# Fitting a minibinder to a DUF2996 protein

The surface this binder covers is a helix and a neighbouring loop on a DUF2996 domain-containing protein from Anthocerotibacteraceae. The helix mixes leucines with polar and charged side chains, while the loop presents a phenylalanine and a valine close to an arginine.

The target sequence, possibly one domain of the protein: MTAERPPKKVAPVVNLPEFLSSDLGPALTNAMQGAGARDLQLSLGNDNLKAEWDLGREDYTFILYFDEETVEGRKTLVSSRQGKGEISEMFMPPERGFVKVDSATMVELLMLKFTTTLSWLTKPVVAVKGTP

The starting binder: MRLDELEDRLEEIAKNPDGDIEEAMEIFEELEEMVIRNDFPDQSAVNLLYVAAKQLLEELKEKQ

Co-folded model of the target and the binder:
């Protein structure tokens, strides 16, 4: 008896450095520049992505850590403004259920945080509300 | 409505290939309001579920 079980829509397992350099980094660069980041510098570590930019008269930084050195694992965000201390918080739990872990999701969450919660980027022009 | 209840409703919709678009839209709109208020103790969980609901809604619309 062959049991055909269609896979849940889960991103393929890829090595983290390749995901950071080829997928997340480019997508994040595009989104942040569209939200007013100037002099944006992205740096890739073995288990993290660091962003530094300015907006107006201030410099901002975050580091997104992939705590388990995997794309789908727990992620921690550390962010700071012009050397005035750091905020460390859980960014995403490990992948679960219908919640997908991919670069698009990570970018949207980061942009929500920095344009809405922290106001360290400018809110981009959004599509008309209610367009599914 | 509580965040865990919204998540449960979305999970049920996601399991059904003919998931109820109108219900997904209602949940998405409630989550959007919660994102805009930005005053919840676990705002990161609100934001994550909002993004997931948006993606689910887009997938359902393309299939139906």
């Amino acid at each position: 008896m062959t049991a055909e079980r269609p896979p849940k829509k889960v991103a393929p397992v890829v090595n983290l450095p390749e995901f950071l350099s080829s997928d997340l980094g480019p997508a994040l660069t595009n989104a942040m520049q569209g939200a007013g980041a100037r002099d944006l510098q992205l740096s890739l570590g073995n288990d993290n992505l660091k962003a530094e930019w300015d907006l107006g008269r201030e410099d901002y930084t975050f580091i997104l850590y992939f705590d388990e050195e995997t794309v789908e694992g727990r992620k921690t965000l550390v962010s700071s403004r012009q050397g005035k201390g750091e905020i460390s918080e859980m960014f995403m739990p490990p992948e679960r259920g219908f919640v997908k872990v991919d670069s698009a999701t990570m970018v949207e969450l980061l942009m929500l945080k920095f344009t809405t919660t922290l106001s360290w980027l400018t809110k981009p022009v959004v599509a008309v509300k209610g367009t599914p | 409505m509580r965040l865990d209840e919204l998540e449960d409703r979305l999970e049920e919709i996601a399991k059904n290939p003919d998931g109820d678009i109108e219900e997904a839209m209602e949940i998405f709109e409630e989550l959007e309001e919660m994102v805009i208020r930005n005053d919840f103790p676990d705002q990161s969980a609100v934001n994550l579920l909002y993004v997931a609901a948006k993606q689910l809604l887009e997938e359902l619309k393309e299939k139906q």

All structures and binding effects here are computational predictions, not experimental measurements.

The binder has 64 residues, so any higher residue number belongs to the target. Its third helix lies across the site: L48, V51 and A52 meet a nonpolar patch around target F98, V99 and L109, while N47 and Y50 rest against target L112. Its first helix also reaches F98. Polar links join binder E7 to R96, N38 to T117, K54 to E108 and Q55 to T105.

Each variant is built on the best design so far, the incumbent, and compared with it.

## 1. L48Y

L48Y gives a predicted gain. The leucine, in the binder's third helix, touches target P93, V99 and L109. Tyrosine keeps those contacts and extends to M92, which suggests that the patch has room for a broad ring. Elsewhere, binder E11 pairs with target R96, S44 hydrogen-bonds to E89 and N47 to T117, though V51 loses T105. This variant becomes the incumbent.

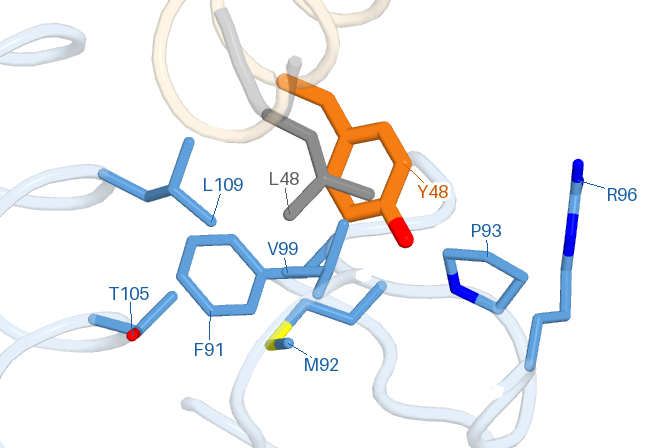
L48Y, with the old side chain in gray, the new one in orange and target residues including M92, P93, V99 and L109 in blue. Each close-up shows one of several predicted models, with close polar atoms joined by dashes; the text counts only contacts that most of the models share.

## 2. Q55D

Q55D is predicted to bind worse. Further along the third helix, the glutamine lies against target K100 and hydrogen-bonds to its backbone and to T105. Aspartate hardly reaches either residue. An acid near a lysine can look attractive, but this one is shorter than glutamine and lacks its donor group, which probably costs it the bonds. Q55 stays.

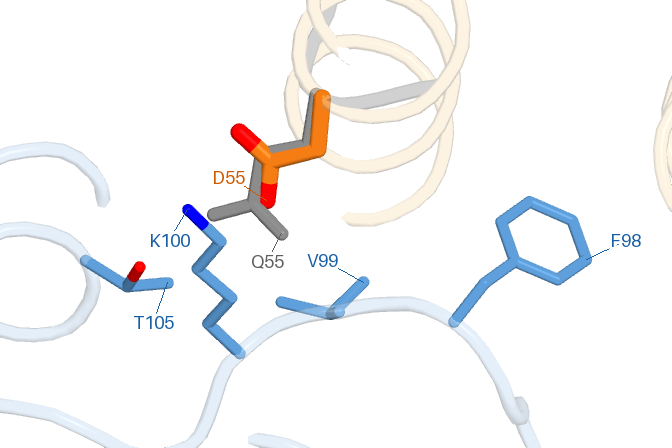
Q55D beside target V99, K100 and T105.

## 3. N38L and Y48F

Together, N38L and Y48F reduce predicted binding. Binder N38, in a loop, hydrogen-bonds to the backbone of target T116 and T117; leucine can only lean against them. F48 touches the same target residues as the tyrosine. The lost loop bonds are the more visible explanation, but the missing hydroxyl may matter too. Neither edit is kept.

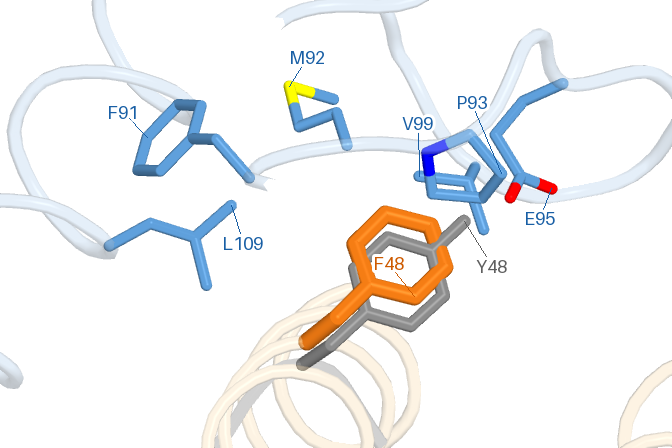
Y48F among target M92, P93, V99 and L109.

## 4. E7L

E7L is predicted to be neutral. In the first helix, a salt bridge to target R96 gives way to a nonpolar contact with F98. The binder also settles differently: its Y48 trades P93 for R96, V35 leaves L112, and E59 pairs with target K9. These changes may simply cancel. The incumbent keeps E7.

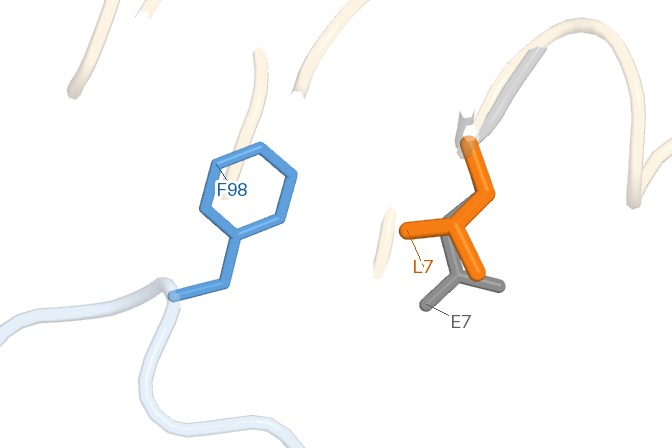
E7L near target F98, with the old binder superimposed on the new pose.

## 5. S44H and V51F

The combination of S44H and V51F brings a predicted loss. Both sit in the third helix. Histidine exchanges the serine's hydrogen bond to target E89 for one to the F91 backbone, and touches F91 and L109. F51 adds L112 to the valine's E108 and L109.

The binder moves, however, separating its N47 from T117, Y50 from L112 and K54 from E108. Extra bulk at either position may displace these neighbours. Both edits are dropped.

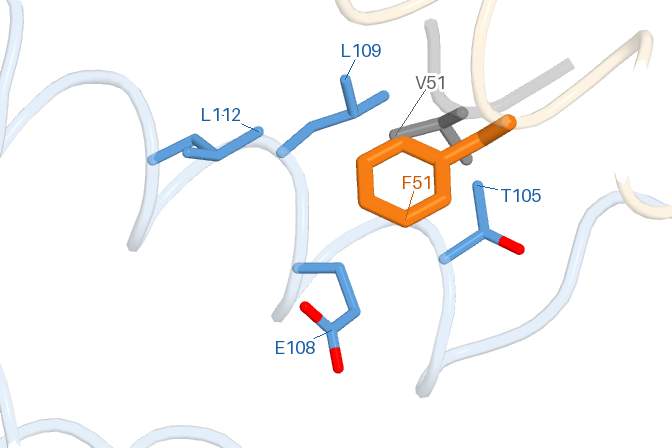
V51F against target E108, L109 and L112.

## 6. Y48I and E59H

Predicted binding falls sharply with Y48I and E59H. Of the tyrosine's partners, target M92, P93, V99 and L109, isoleucine retains only L109. Binder N47 also loses its bond to T117. Position 59 has no stable contact with either side chain, so the uncovered patch is the likelier cause, though the edits are not tested apart. The incumbent stands.

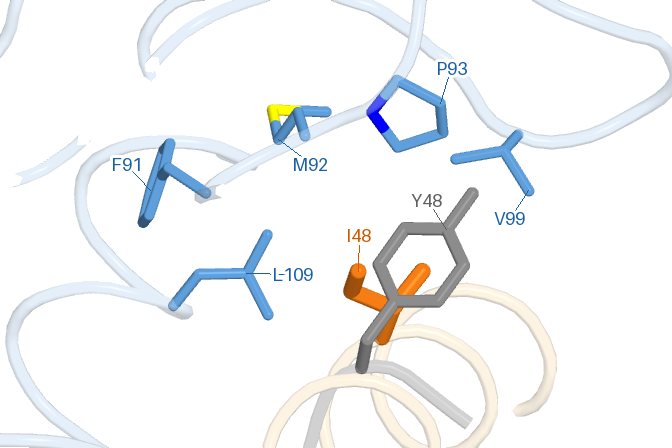
Y48I with target M92, P93, V99 and L109.

## 7. Q55N and L57Y

Q55N with L57Y is expected to hurt. Asparagine preserves the amide and the hydrogen bond to target T105, but loses K100, including the backbone bond. Binder position 57 makes no lasting target contact before or after. As with aspartate, a shorter side chain at 55 seems unable to span both partners, although L57Y may contribute. Neither is retained.

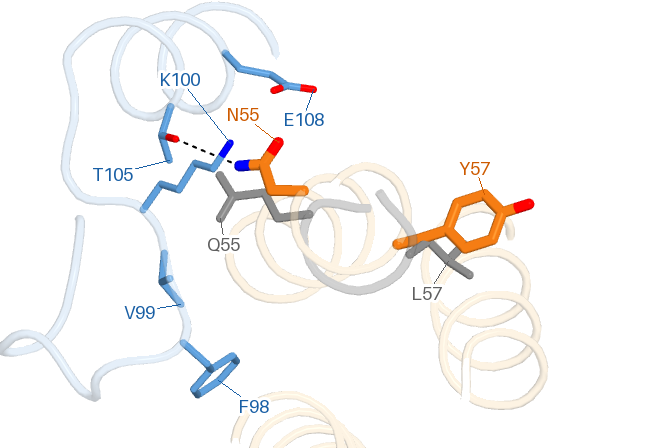
Q55N and L57Y, shown with target K100, T105 and E108.

## 8. E11A and K54R

With E11A and K54R, predicted binding is improved. Alanine in the first helix gives up the salt bridge to target R96 but still touches F98. Arginine in the third helix maintains the lysine's salt bridge to E108. Binder E7 now meets F98, and Y48 exchanges P93 for R96.

Arginine's broad charged group may suit E108, or the small alanine may let the target loop nestle closer. The credit cannot be divided, and both edits enter the incumbent.

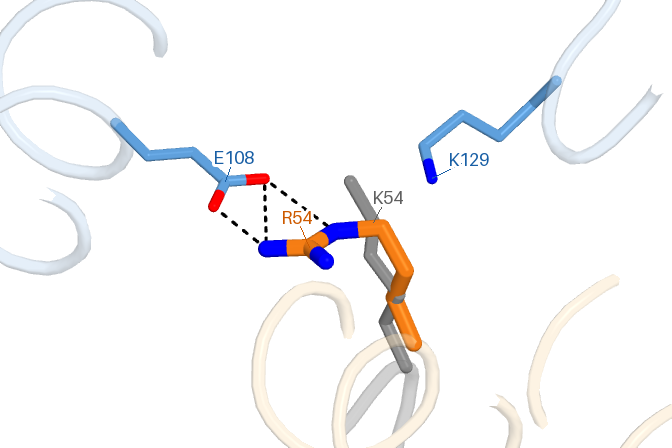
K54R with target E108 and K129.

## 9. A11V and N47M

A11V and N47M produce a large predicted loss. V11 only grazes target F98. In the third helix, methionine touches L112 and K113 but cannot reproduce the asparagine's hydrogen bond to T117. Binder N38 and Q43 also lose interactions with T117, and Y48 loses a bond to the F98 backbone. Disrupting the polar cluster around T117 is a plausible cause, though this pair alone cannot establish it. Both are discarded.

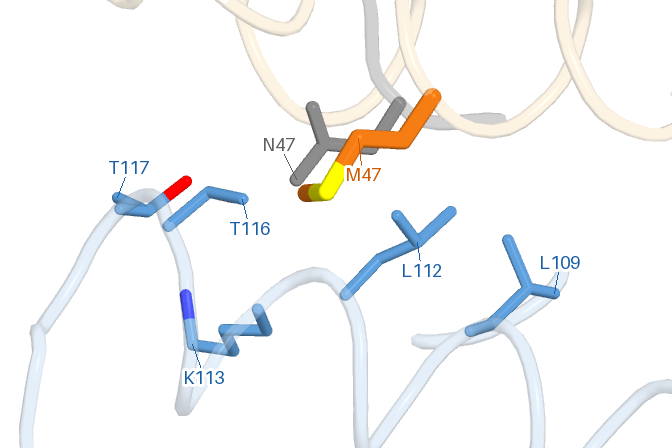
N47M beside target L112, K113 and T117.

## 10. F28T and N47Q

The variant carrying F28T and N47Q is predicted to bind much worse. Glutamine still touches target L112 and hydrogen-bonds to both T116 and T117, yet binder N38 loses its T117 bond and Y48 its packing against F98. The longer amide may unsettle its neighbours. Position 28, in the second helix, has no steady target contact, but removing a large ring could weaken the binder's own fold. The incumbent is unchanged.

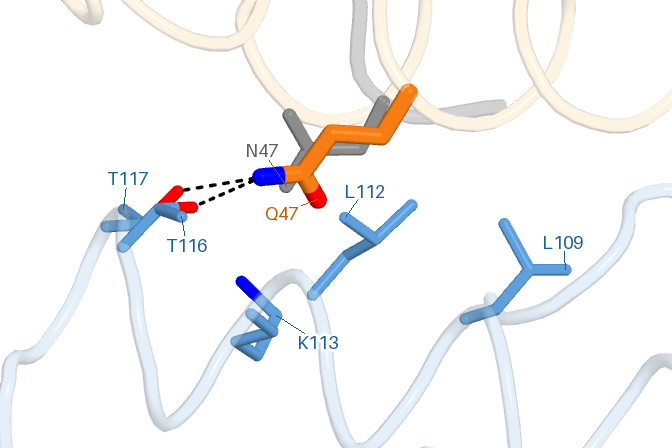
N47Q near target L112, T116 and T117.

## 11. A52V and E59L

A52V plus E59L is predicted to be strongly deleterious. Binder A52 sits against target F98, and valine adds V99. Meanwhile, binder E7 and A11 lose F98, and Y48 loses its bond to that residue's backbone. Position 59 again stays clear of the target. A branched side chain may be too bulky at 52, although E59L cannot be excluded. Neither edit survives.

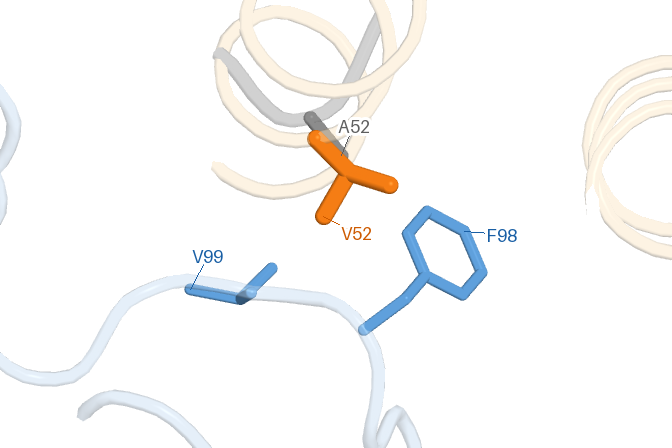
A52V facing target F98 and V99.

## 12. N38L and Q55Y

A large predicted loss follows N38L and Q55Y. Leucine again forfeits the bonds to the backbone of target T116 and T117. Tyrosine keeps a hydrogen bond to T105 and contact with K100, but loses V99 and the K100 backbone bond. Binder Y48 also slips from F98 toward R96. Both edits remove backbone hydrogen bonds, so either could be responsible, and both are set aside.

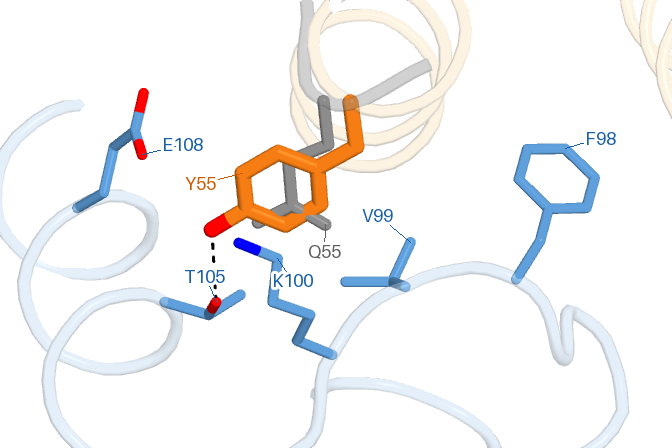
Q55Y with target V99, K100 and T105.

## 13. A14M and S44D

A14M and S44D are predicted to be beneficial as a pair. In the incumbent's first helix, A14 has no consistent target contact, whereas methionine reaches F98. Aspartate replaces the serine's bond to target E89 with a salt bridge to K113 and a hydrogen bond to T117. Binder N47 now bonds to T116, while N38 and Q43 let go of T117.

D44 lies near the like-charged E89, so the new interactions, from either edit or both, apparently outweigh that repulsion. This is the new incumbent.

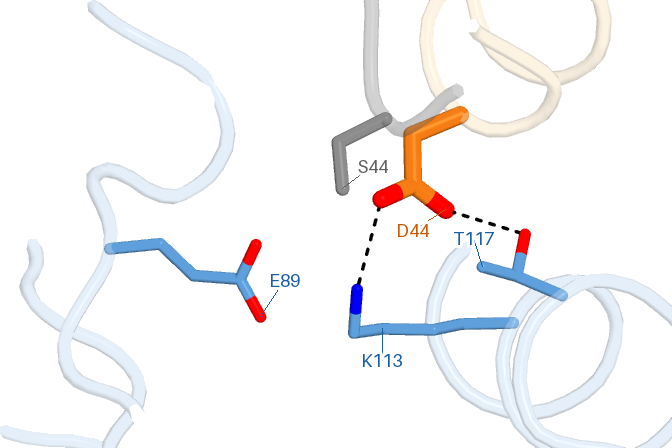
S44D among target E89, K113 and T117.

## 14. M14L and A52G

Predicted binding is reduced by M14L with A52G. Leucine still contacts target F98, but glycine scarcely meets F98 or V99, and binder L49 picks up a contact with F98. Glycine removes a small packing surface and tends to destabilize helices, which could explain the result; leucine might also fit less well than the flexible methionine. M14 and A52 remain.

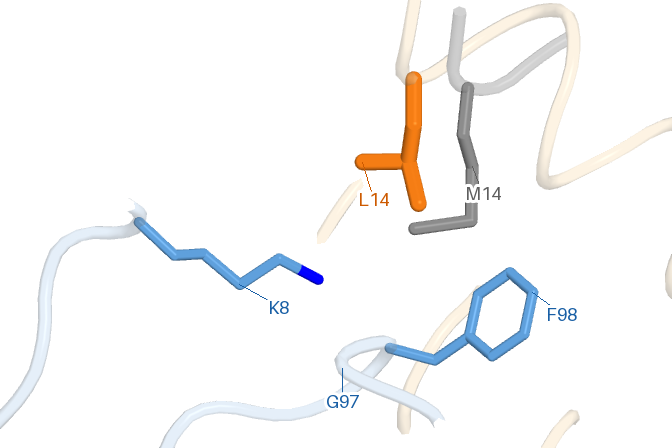
M14L beside target G97 and F98.

## 15. N47F and E58Q

N47F and E58Q are expected to hurt considerably. Phenylalanine lies against target L112 and K113 but gives up the hydrogen bond to T116. The binder repositions, with D44 losing its T117 bond and E7 and A11 leaving F98. Position 58 forms no persistent contact either way. This third large predicted loss involving N47 suggests a need for a compact polar residue, though each includes another edit. The incumbent holds.

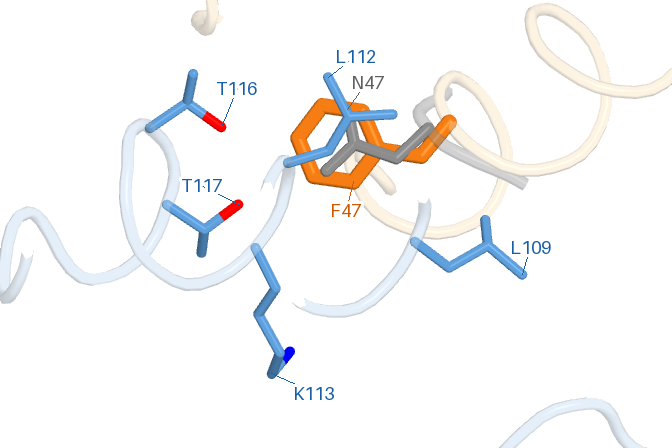
N47F with target L112, K113 and T116.

## 16. L10Y and V35E

L10Y combined with V35E is predicted to bind worse. In the first helix, tyrosine swaps the leucine's packing against target F98 for contact with G97 and a bond to the F98 backbone. In the second, glutamate reaches L112 and pairs with K123, where valine made little contact. Binder D42 also pairs with R96.

However, binder E7, A11 and M14 all lose F98, and the new polar links seem not to compensate. Neither edit carries forward.

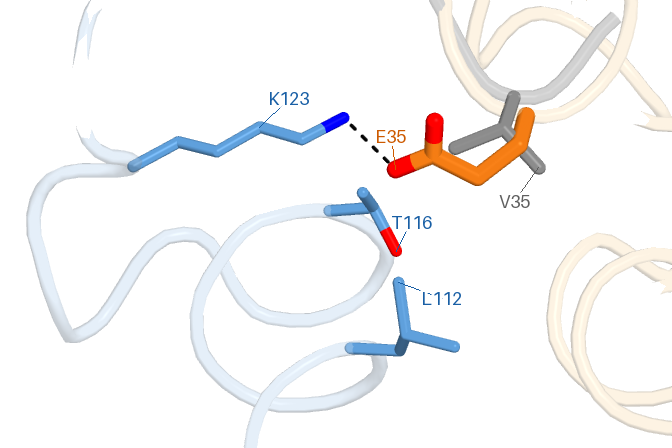
V35E near target L112, T116 and K123.

## 17. N38S and V51F

With N38S and V51F, the predicted loss is large. Serine stays beside target T116 without the asparagine's backbone bond. F51 retains E108 and L109 and adds T105 and L112, but loses V99. Both variants containing F51 move the binder, hinting that the ring is too large here, though the lost loop bond may also count. Both edits are rejected.

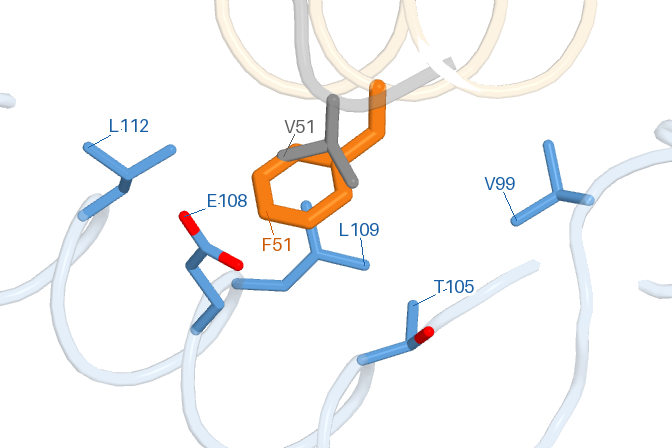
V51F among target V99, T105, E108, L109 and L112.

## 18. A11V

A11V leaves predicted binding essentially unchanged. Valine touches target F98 as alanine does, and binder L49 gains a contact there too. This tolerance points toward N47M as the main problem in variant 9, although the incumbent has changed since then. A11 is retained.

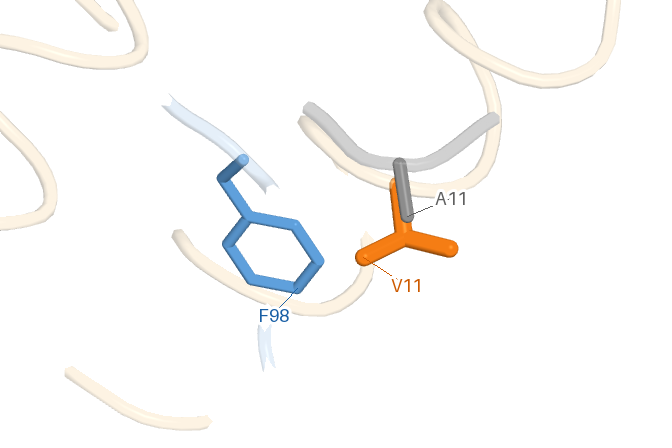
A11V against target F98.

## What this target wants

The best design is variant 13, which carries E11A, A14M, S44D, L48Y and K54R. It is predicted to bind far better than the start, with a confidently modelled interface.

Its sequence: MRLDELEDRLAEIMKNPDGDIEEAMEIFEELEEMVIRNDFPDQDAVNYLYVAARQLLEELKEKQ

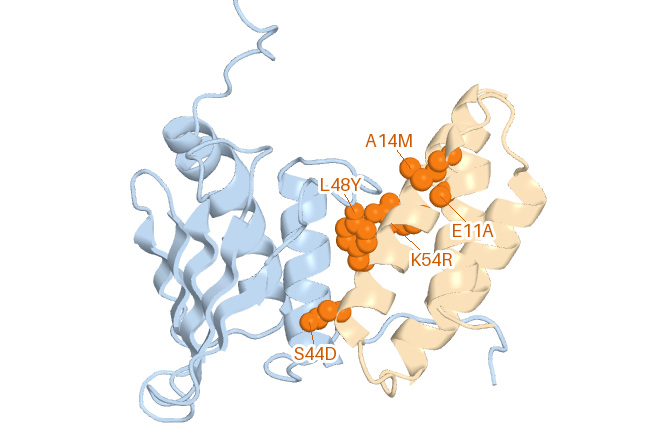
The final complex, with the target in pale blue, the binder in pale orange and side chains that differ from the start as orange spheres.

The predictions favor surrounding target F98 with nonpolar surface from binder L10, A11, M14 and A52. Position 11 accepts alanine or valine, while 52 seems to suit alanine. Tyrosine at 48, the only edit predicted to help on its own, finally lies against R96, F98 and V99 and bonds to the F98 backbone. Along the target helix, a compact V51 meets E108 and L109, and Y50 covers L112.

Around this core, the predictions favor polar side chains of the appropriate length: asparagines at binder 38 and 47 for target T116, and glutamine at 55 to span K100 and T105. Aspartate at 44 complements K113 and T117, and arginine at 54 pairs with E108, though each arrives alongside another edit.

The predictions argue against shortening Q55, enlarging N47, placing a ring at 51, or trading backbone hydrogen bonds for nonpolar contact. Most of these warnings rest on paired edits, but they share a pattern: a side chain that adds contacts of its own can still come with a predicted loss when its neighbours lose theirs, especially around target F98, T116 and T117.